# Shaping a minibinder against 40S ribosomal protein S12

The target is eukaryotic 40S ribosomal protein S12: MDVNTALQEVLKTALVHHGLACGICKAAKTLNKRQAHLCVLASNCDGPMYVKLVGALCAEHQINLSKADDNKKLGEWAGLCKTDRGGKPHKVVSSSCVVVKDYGKESQAKDVIEEYFKYKK

The starting minibinder is: SNFMAALEAYREAKEFVELFREAPGVKEVRLRFDKGILILTFEISKPSGKKDIELFGIFYDYLKRKYSKYIKEAKEEDKGKFFVYSLRFRN

Structure prediction before any mutation:
């Protein structure tokens, strides 16, 4: 299981258990309160200020920070969309930052993510 | 030293405020010397973007935590057309 697939599964599981904070303001607030375990930041975030602030908060609290390909994909993974009859997402709301407050259940995807950050330099 | 900590906080604050250049909100950050005390001051204009004010508040809290052993007092004042946030550093 690759890291991008694992991130997607972790976000889905956390969403079901109401463990996500979506959007830069909610994410920064959650990080500031030390209630976060993982932060995912879109690679195409248009706000360098947001990147610097989120990065500083993650470093202060030693929270794992990961990058996603783009803010539409991140919004889709965080459930900021409607699902059509075929189970495919549509009307996706973009999100630059998503924070996991509660992973919910143990999973292989969570283990993959934790192992990835254990060896990352 | 307390002086060096205030300079570092000022440098960090200047960098943060520069990122607001294209949005309303933080107008100025200053480091000034007043009666032997270094004071880091932020002026936040009214009206300000709601998200910008919330993010500034989070950054301000972060600064207070990071430099807490060097800060004597933190003040927040409503000056009518703008809010003033001040960190007074220990001698």

All structures and binding outcomes here are computed predictions, and none comes from measurement.

## The binder's two helices

The first mutant is E15T+L19M+D52P. In the starting design, which serves as the running best, Glu15 forms a salt bridge with target Lys52, Leu19 rests against target Pro48, Met49 and Lys52, and Asp52 makes no lasting contact. With these changes, the mutant likely ranks below the running best in predicted binding. It cannot be placed reliably on the target. Threonine lacks the charge for a salt bridge and proline may distort helix 2, but the three effects cannot be separated.

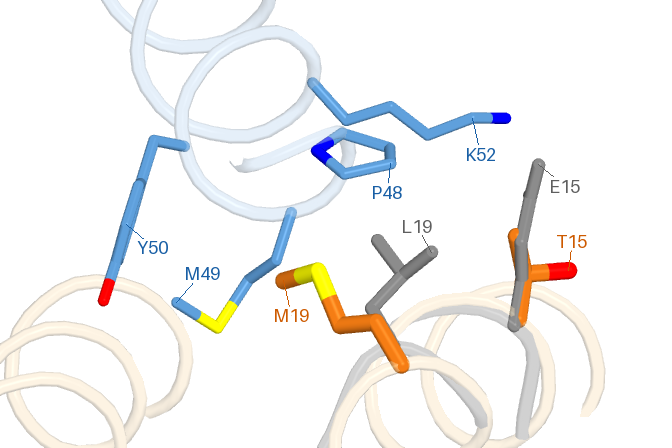
L19M and E15T are laid onto the earlier design's pose near target Pro48, Met49 and Lys52, with old side chains gray, new ones orange and target residues blue. Here and below, any dashes link polar atoms that lie close in one sampled model; a bond that most other predictions lack is treated as absent in the text.

Next comes E15D+E54M+I58Y. Binder Glu15 pairs with target Lys52, Glu54 grazes target Cys25, and Ile58 sits among target Ala28, Lys29, Asn32, Leu53 and Leu57. Against the target, this mutant is predicted to perform worse than the running best. Again no dependable arrangement emerges. Tyrosine may be too bulky for the site that isoleucine fills, though either other change could contribute.

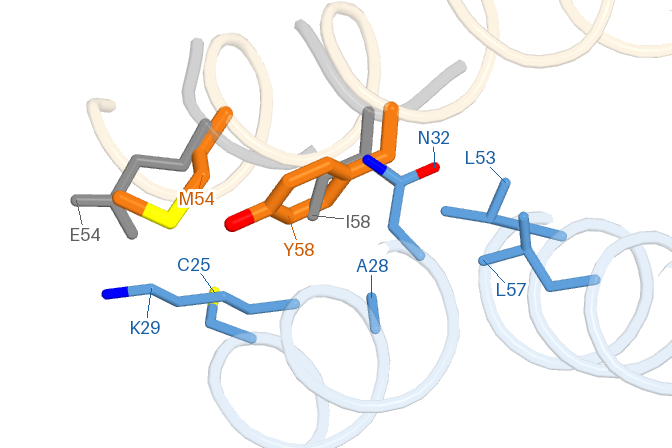
I58Y and E54M appear with target Cys25, Ala28, Lys29, Asn32, Leu53 and Leu57.

F20A+L55E+R65M alters both helices. Binder Phe20 touches target Met49, Leu55 covers target Cys25, Tyr50 and Leu53, and Arg65 makes a hydrogen bond to target Asn32 and a salt bridge with target Glu60. The mutant is expected to bind far less avidly than the running best, so the starting design stays. Its position on the target is uncertain. Plausibly it suffers from losing a ring, placing a charge on a nonpolar surface and removing a salt bridge all at once.

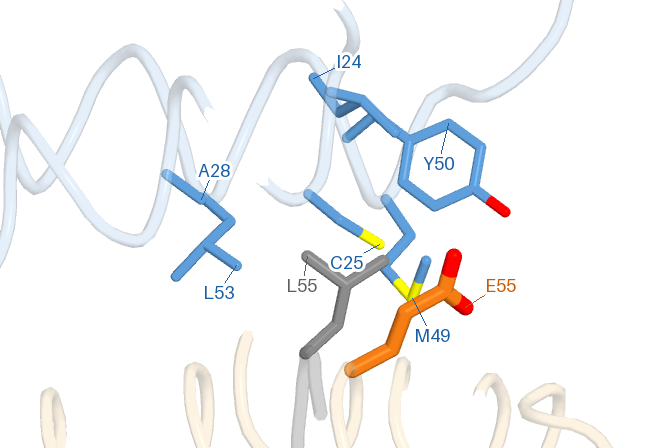
L55E is laid onto the earlier design's pose beside target Ile24, Cys25, Tyr50 and Leu53.

## Helix 1 opposite target Lys52 and Leu53

F16M replaces a binder ring that lies against target Met49 and Leu53. With F16M in place, the modelled binder appears to outbind the running best, and the change is carried forward. Met16 contacts target Lys52 and Leu53, while binder Glu54 gains a salt bridge with target Lys29. The flexible side chain may let both helices settle more comfortably.

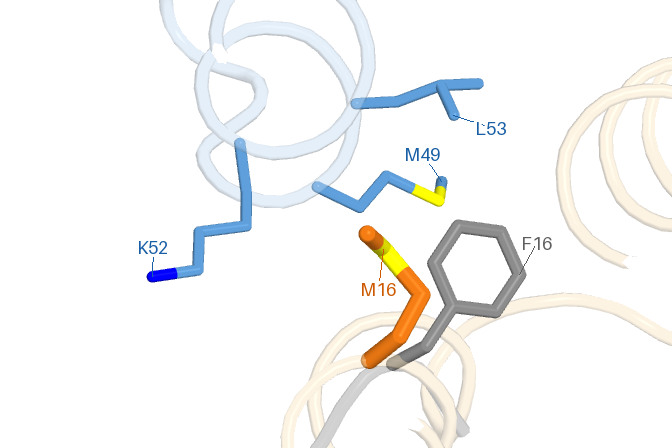
F16M is shown with target Met49, Lys52 and Leu53.

M16Y+F42M+I53V exchanges that methionine, along with binder Phe42 in strand 2 and Ile53 in helix 2, neither of which steadily touches the target. According to the prediction, these changes make the binder far better at holding the target, and this mutant becomes the running best. Tyr16 keeps methionine's partners and adds a hydrogen bond to the backbone of target Lys52. Binder Asp61 now bonds to target Asn32, and Arg65 lies against target Glu60. Met42 and Val53 stay off the interface, and this mutant alone cannot show which change matters.

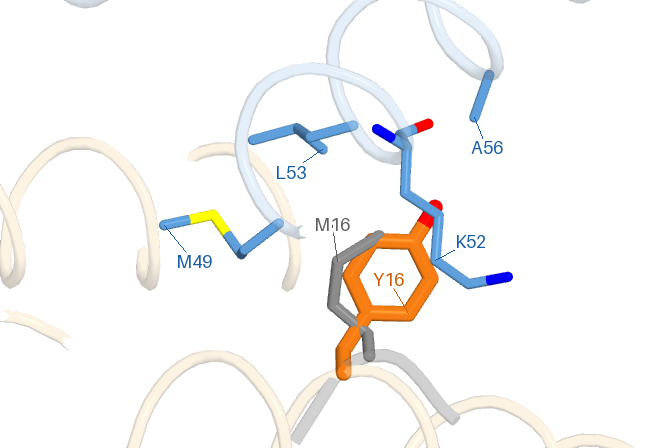
M16Y is shown with target Met49, Lys52, Leu53 and Ala56.

Y16M restores methionine alone, removing the tyrosine that bonds to target Lys52 and touches target Leu53. The change seems neutral for predicted binding, and Tyr16 stays. Met16 touches both residues without the hydrogen bond, and binder Leu55 picks up target Met49. That bond therefore looks dispensable. The preceding gain probably owes much to F42M, I53V or both, although the contacts do not explain how.

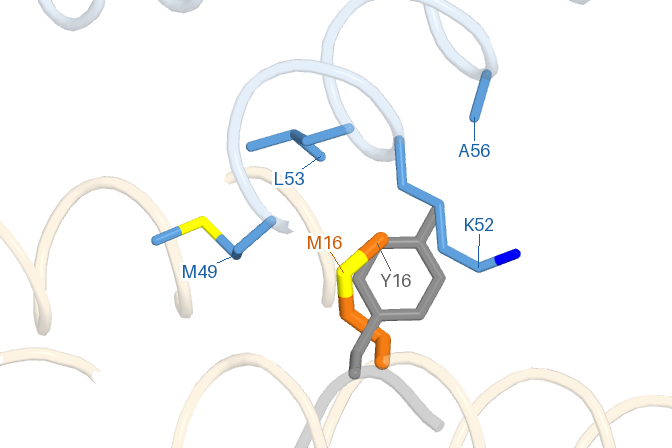
Y16M appears beside target Met49, Lys52, Leu53 and Ala56.

A5T+Y16Q+G36S replaces the same tyrosine and two binder residues without regular target contacts, Ala5 in helix 1 and Gly36 in a loop. With these changes, the binder likely ranks below the running best in computed binding. Gln16 has no stable partner, Glu15 loses its salt bridge, Leu19 leaves target Pro48 and Leu55 leaves target Leu53, although Pro24 reaches target Tyr50. Glutamine may be too polar for this patch, but its effect is not isolated.

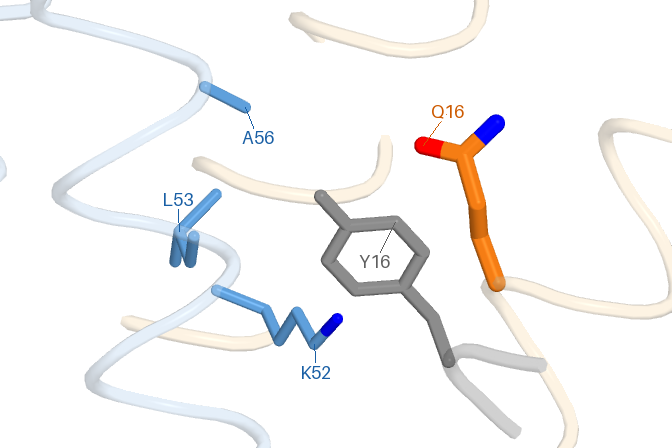
Y16Q is drawn with target Lys52, Leu53 and Ala56.

## The patches around target Glu60 and Lys52

R65K changes the helix 2 arginine that links target Asn32 and Glu60. Against the target, the mutant is predicted to perform far worse than the running best. Lys65 bonds to the backbone of target Asn32 and touches target His61, but the salt bridge is gone. Binder Lys66 reaches target Glu60, while Leu55, Ile58 and Asp61 lose their holds on target Leu53, Leu57 and Asn32, respectively. Positive charge alone seems insufficient, probably because arginine's broad guanidinium group can engage two partners at once.

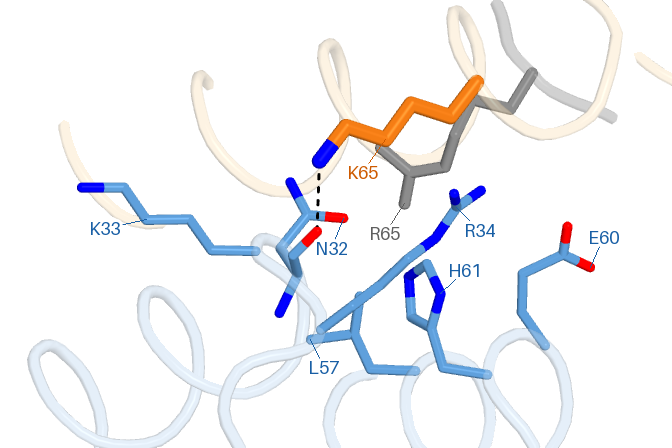
R65K is shown with target Asn32, Leu57, Glu60 and His61.

Y16I puts isoleucine where the binder's tyrosine meets target Lys52 and Leu53. This mutant is expected to bind much less avidly than the running best. Ile16 retains only target Lys52. Nonpolar character is apparently not enough, as a short side chain branched near the backbone may lack the reach to cover target Leu53.

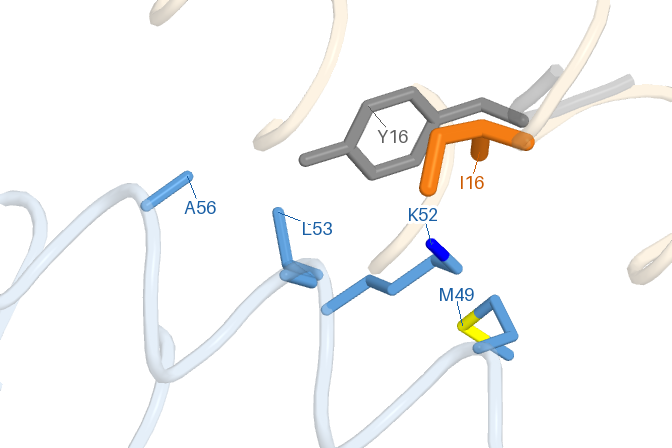
Y16I appears with target Met49, Lys52, Leu53 and Ala56.

R65S shortens the binder side chain that spans target Asn32 and Glu60. With R65S in place, the modelled binder appears to underperform the running best by a wide margin. Ser65 only brushes target Arg34 and His61. Binder Leu55, Ile58 and Asp61 lose the same contacts as with lysine, though Leu55 gains target Met49 and Ile58 gains target Cys25 and a backbone hydrogen bond to target Asn32. Both substitutions suggest that arginine holds helix 2 in position.

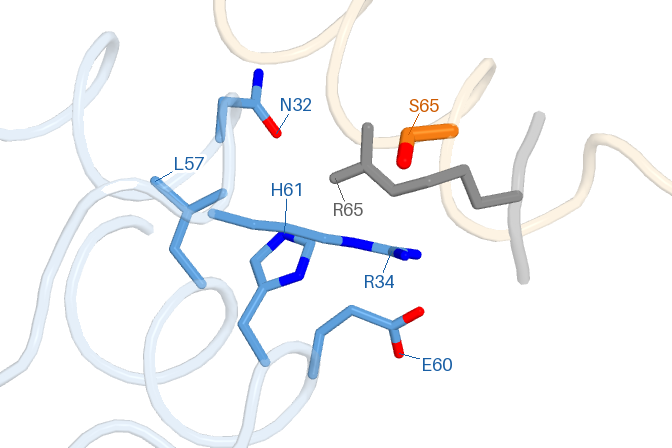
R65S is drawn beside target Asn32, Arg34, Glu60 and His61.

In Y16M+A23P+K51E, the outgoing binder residues are Tyr16, against target Lys52 and Leu53, Ala23, in a loop with no steady partner, and Lys51, against target Cys25. According to the prediction, the changes make the binder worse at holding the target, leaving the running best unchanged. Met16 touches target Met49, Lys52 and Leu53, Glu51 still meets target Cys25, and Leu55 gains target Met49. Since Y16M alone is about neutral, the proline or the charge reversal is the likelier cause, but the contacts give no clear reason.

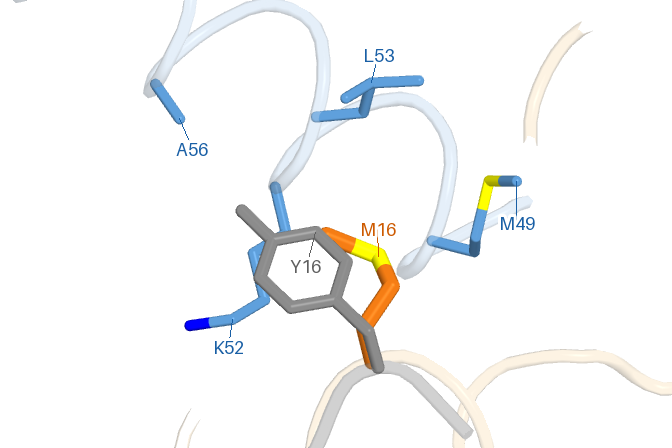
Y16M is shown among target Met49, Lys52, Leu53 and Ala56.

## Around target Met49 and Tyr50

D52H replaces a helix 2 aspartate that only skims target Met49 and Tyr50. The change seems to help predicted binding and is carried into the running best. His52 lies against target Tyr50 and hydrogen-bonds to it, and binder Lys51 gains a bond to the same residue. Histidine probably suits tyrosine by offering both a flat ring and a polar nitrogen.

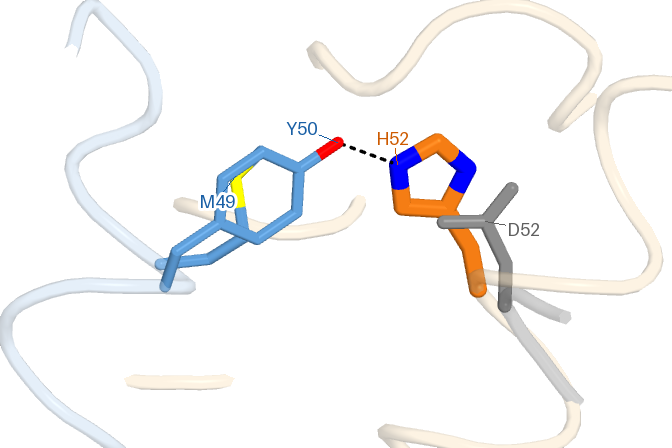
D52H appears with target Met49 and Tyr50.

L19N changes the helix 1 leucine that covers target Pro48, Met49 and Lys52. With L19N, the binder likely ranks far below the running best in predicted binding. Asn19 keeps only target Met49. Binder Tyr16 loses its hydrogen bond, and Lys51 releases target Cys25 and Tyr50. A small polar amide seems a poor match for this largely nonpolar surface, with effects that spread to both helices.

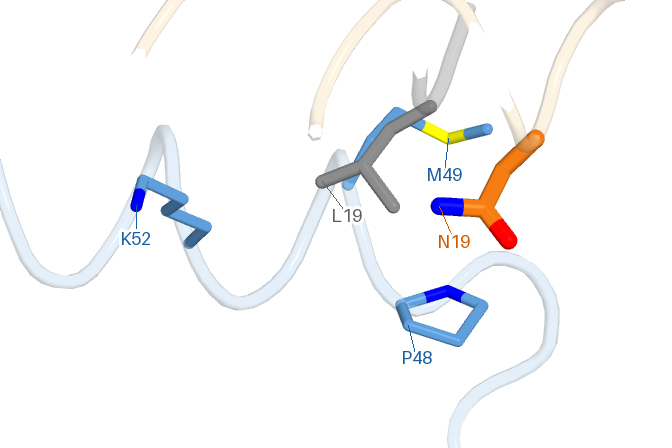
L19N is shown with target Pro48, Met49 and Lys52.

## Helix 2 opposite target Lys29 and Asn32

E54Q removes the charge from the binder glutamate paired with target Lys29. Against the target, the mutant is predicted to perform on par with the running best, which keeps Glu54. Gln54 makes only glancing contact with target Cys25 and Lys29. The salt bridge apparently adds little, as is common where water competes for the charges.

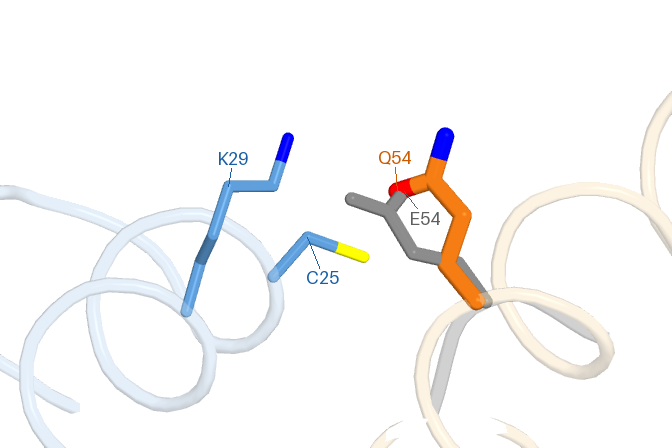
E54Q is drawn with target Cys25 and Lys29.

I58T alters the binder isoleucine now nestled among target Ala28, Lys29, Asn32 and Leu57. The mutant is expected to bind far less avidly than the running best. Thr58 reaches only target Ala28. Threonine shares isoleucine's branching but is smaller and polar, so it probably leaves the site underfilled.

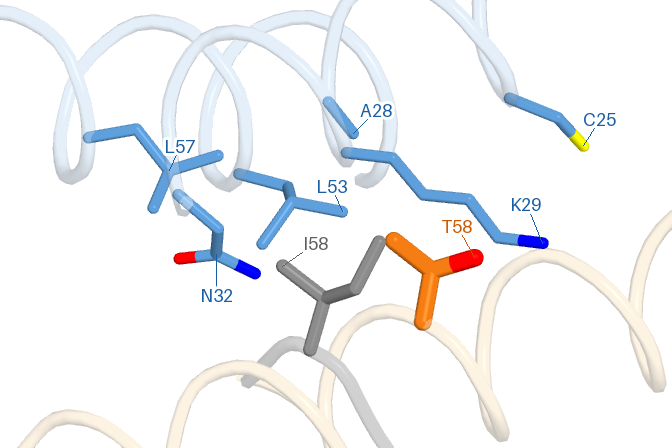
I58T appears among target Ala28, Lys29, Asn32 and Leu57.

F20I+A23E+R65P replaces binder Phe20, which rests on target Met49, Ala23, which grazes the same residue, and Arg65, which links target Asn32 and Glu60. With these changes in place, the modelled binder appears to fall far short of the running best. No trustworthy placement results. Proline removes arginine's bonds and may disrupt helix 2, although the other changes may share the blame.

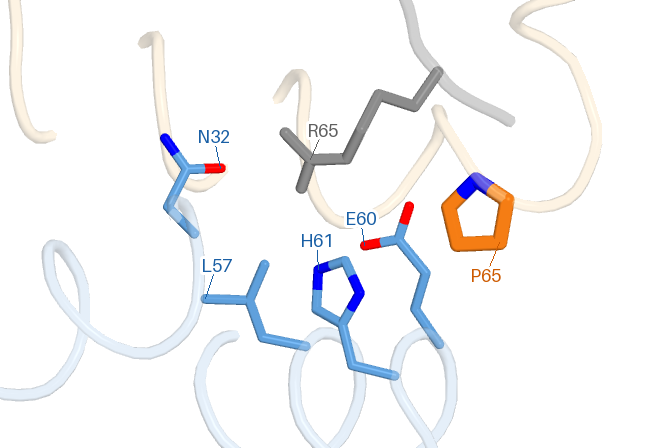
R65P is laid onto the earlier design's pose near target Asn32, Leu57, Glu60 and His61.

## The interface as a whole

The best design overall carries F16Y+F42M+D52H+I53V and ranks far above the start in predicted binding, with a confidently modelled interface.

Its sequence is: SNFMAALEAYREAKEYVELFREAPGVKEVRLRFDKGILILTMEISKPSGKKHVELFGIFYDYLKRKYSKYIKEAKEEDKGKFFVYSLRFRN

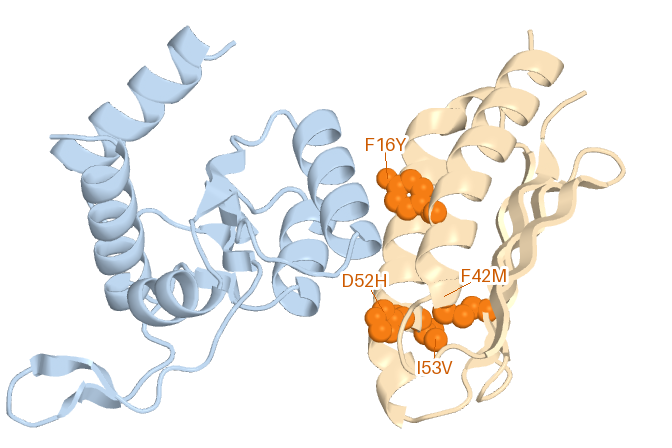
The whole complex shows the target in pale blue and the binder in pale orange, with side chains that differ from the start as orange spheres.

The predictions favor a nonpolar center with well-placed polar groups around it. On binder helix 1, that means a long side chain such as tyrosine or methionine at 16, reaching target Lys52 and Leu53, and leucine at 19, covering target Pro48, Met49 and Lys52. On helix 2, they favor histidine at 52 against target Tyr50, isoleucine at 58 between target Ala28 and Leu57, and arginine at 65 linking target Asn32 and Glu60.

Binder Phe20, Leu55, Phe59 and Tyr62 complete the packing, and Glu15 and Asp61 add polar contacts, though none is tested alone. Binder Met42 and Val53 are worth keeping together despite lying off the interface, whereas the charge at 54 and the hydrogen bond from 16 appear optional. The predictions disfavor a short branched residue at 16, small polar residues at 19 or 58, and replacing Arg65, even with lysine. Prolines in helix 2 and a charge at 55 also look risky, though that evidence comes only from combined changes.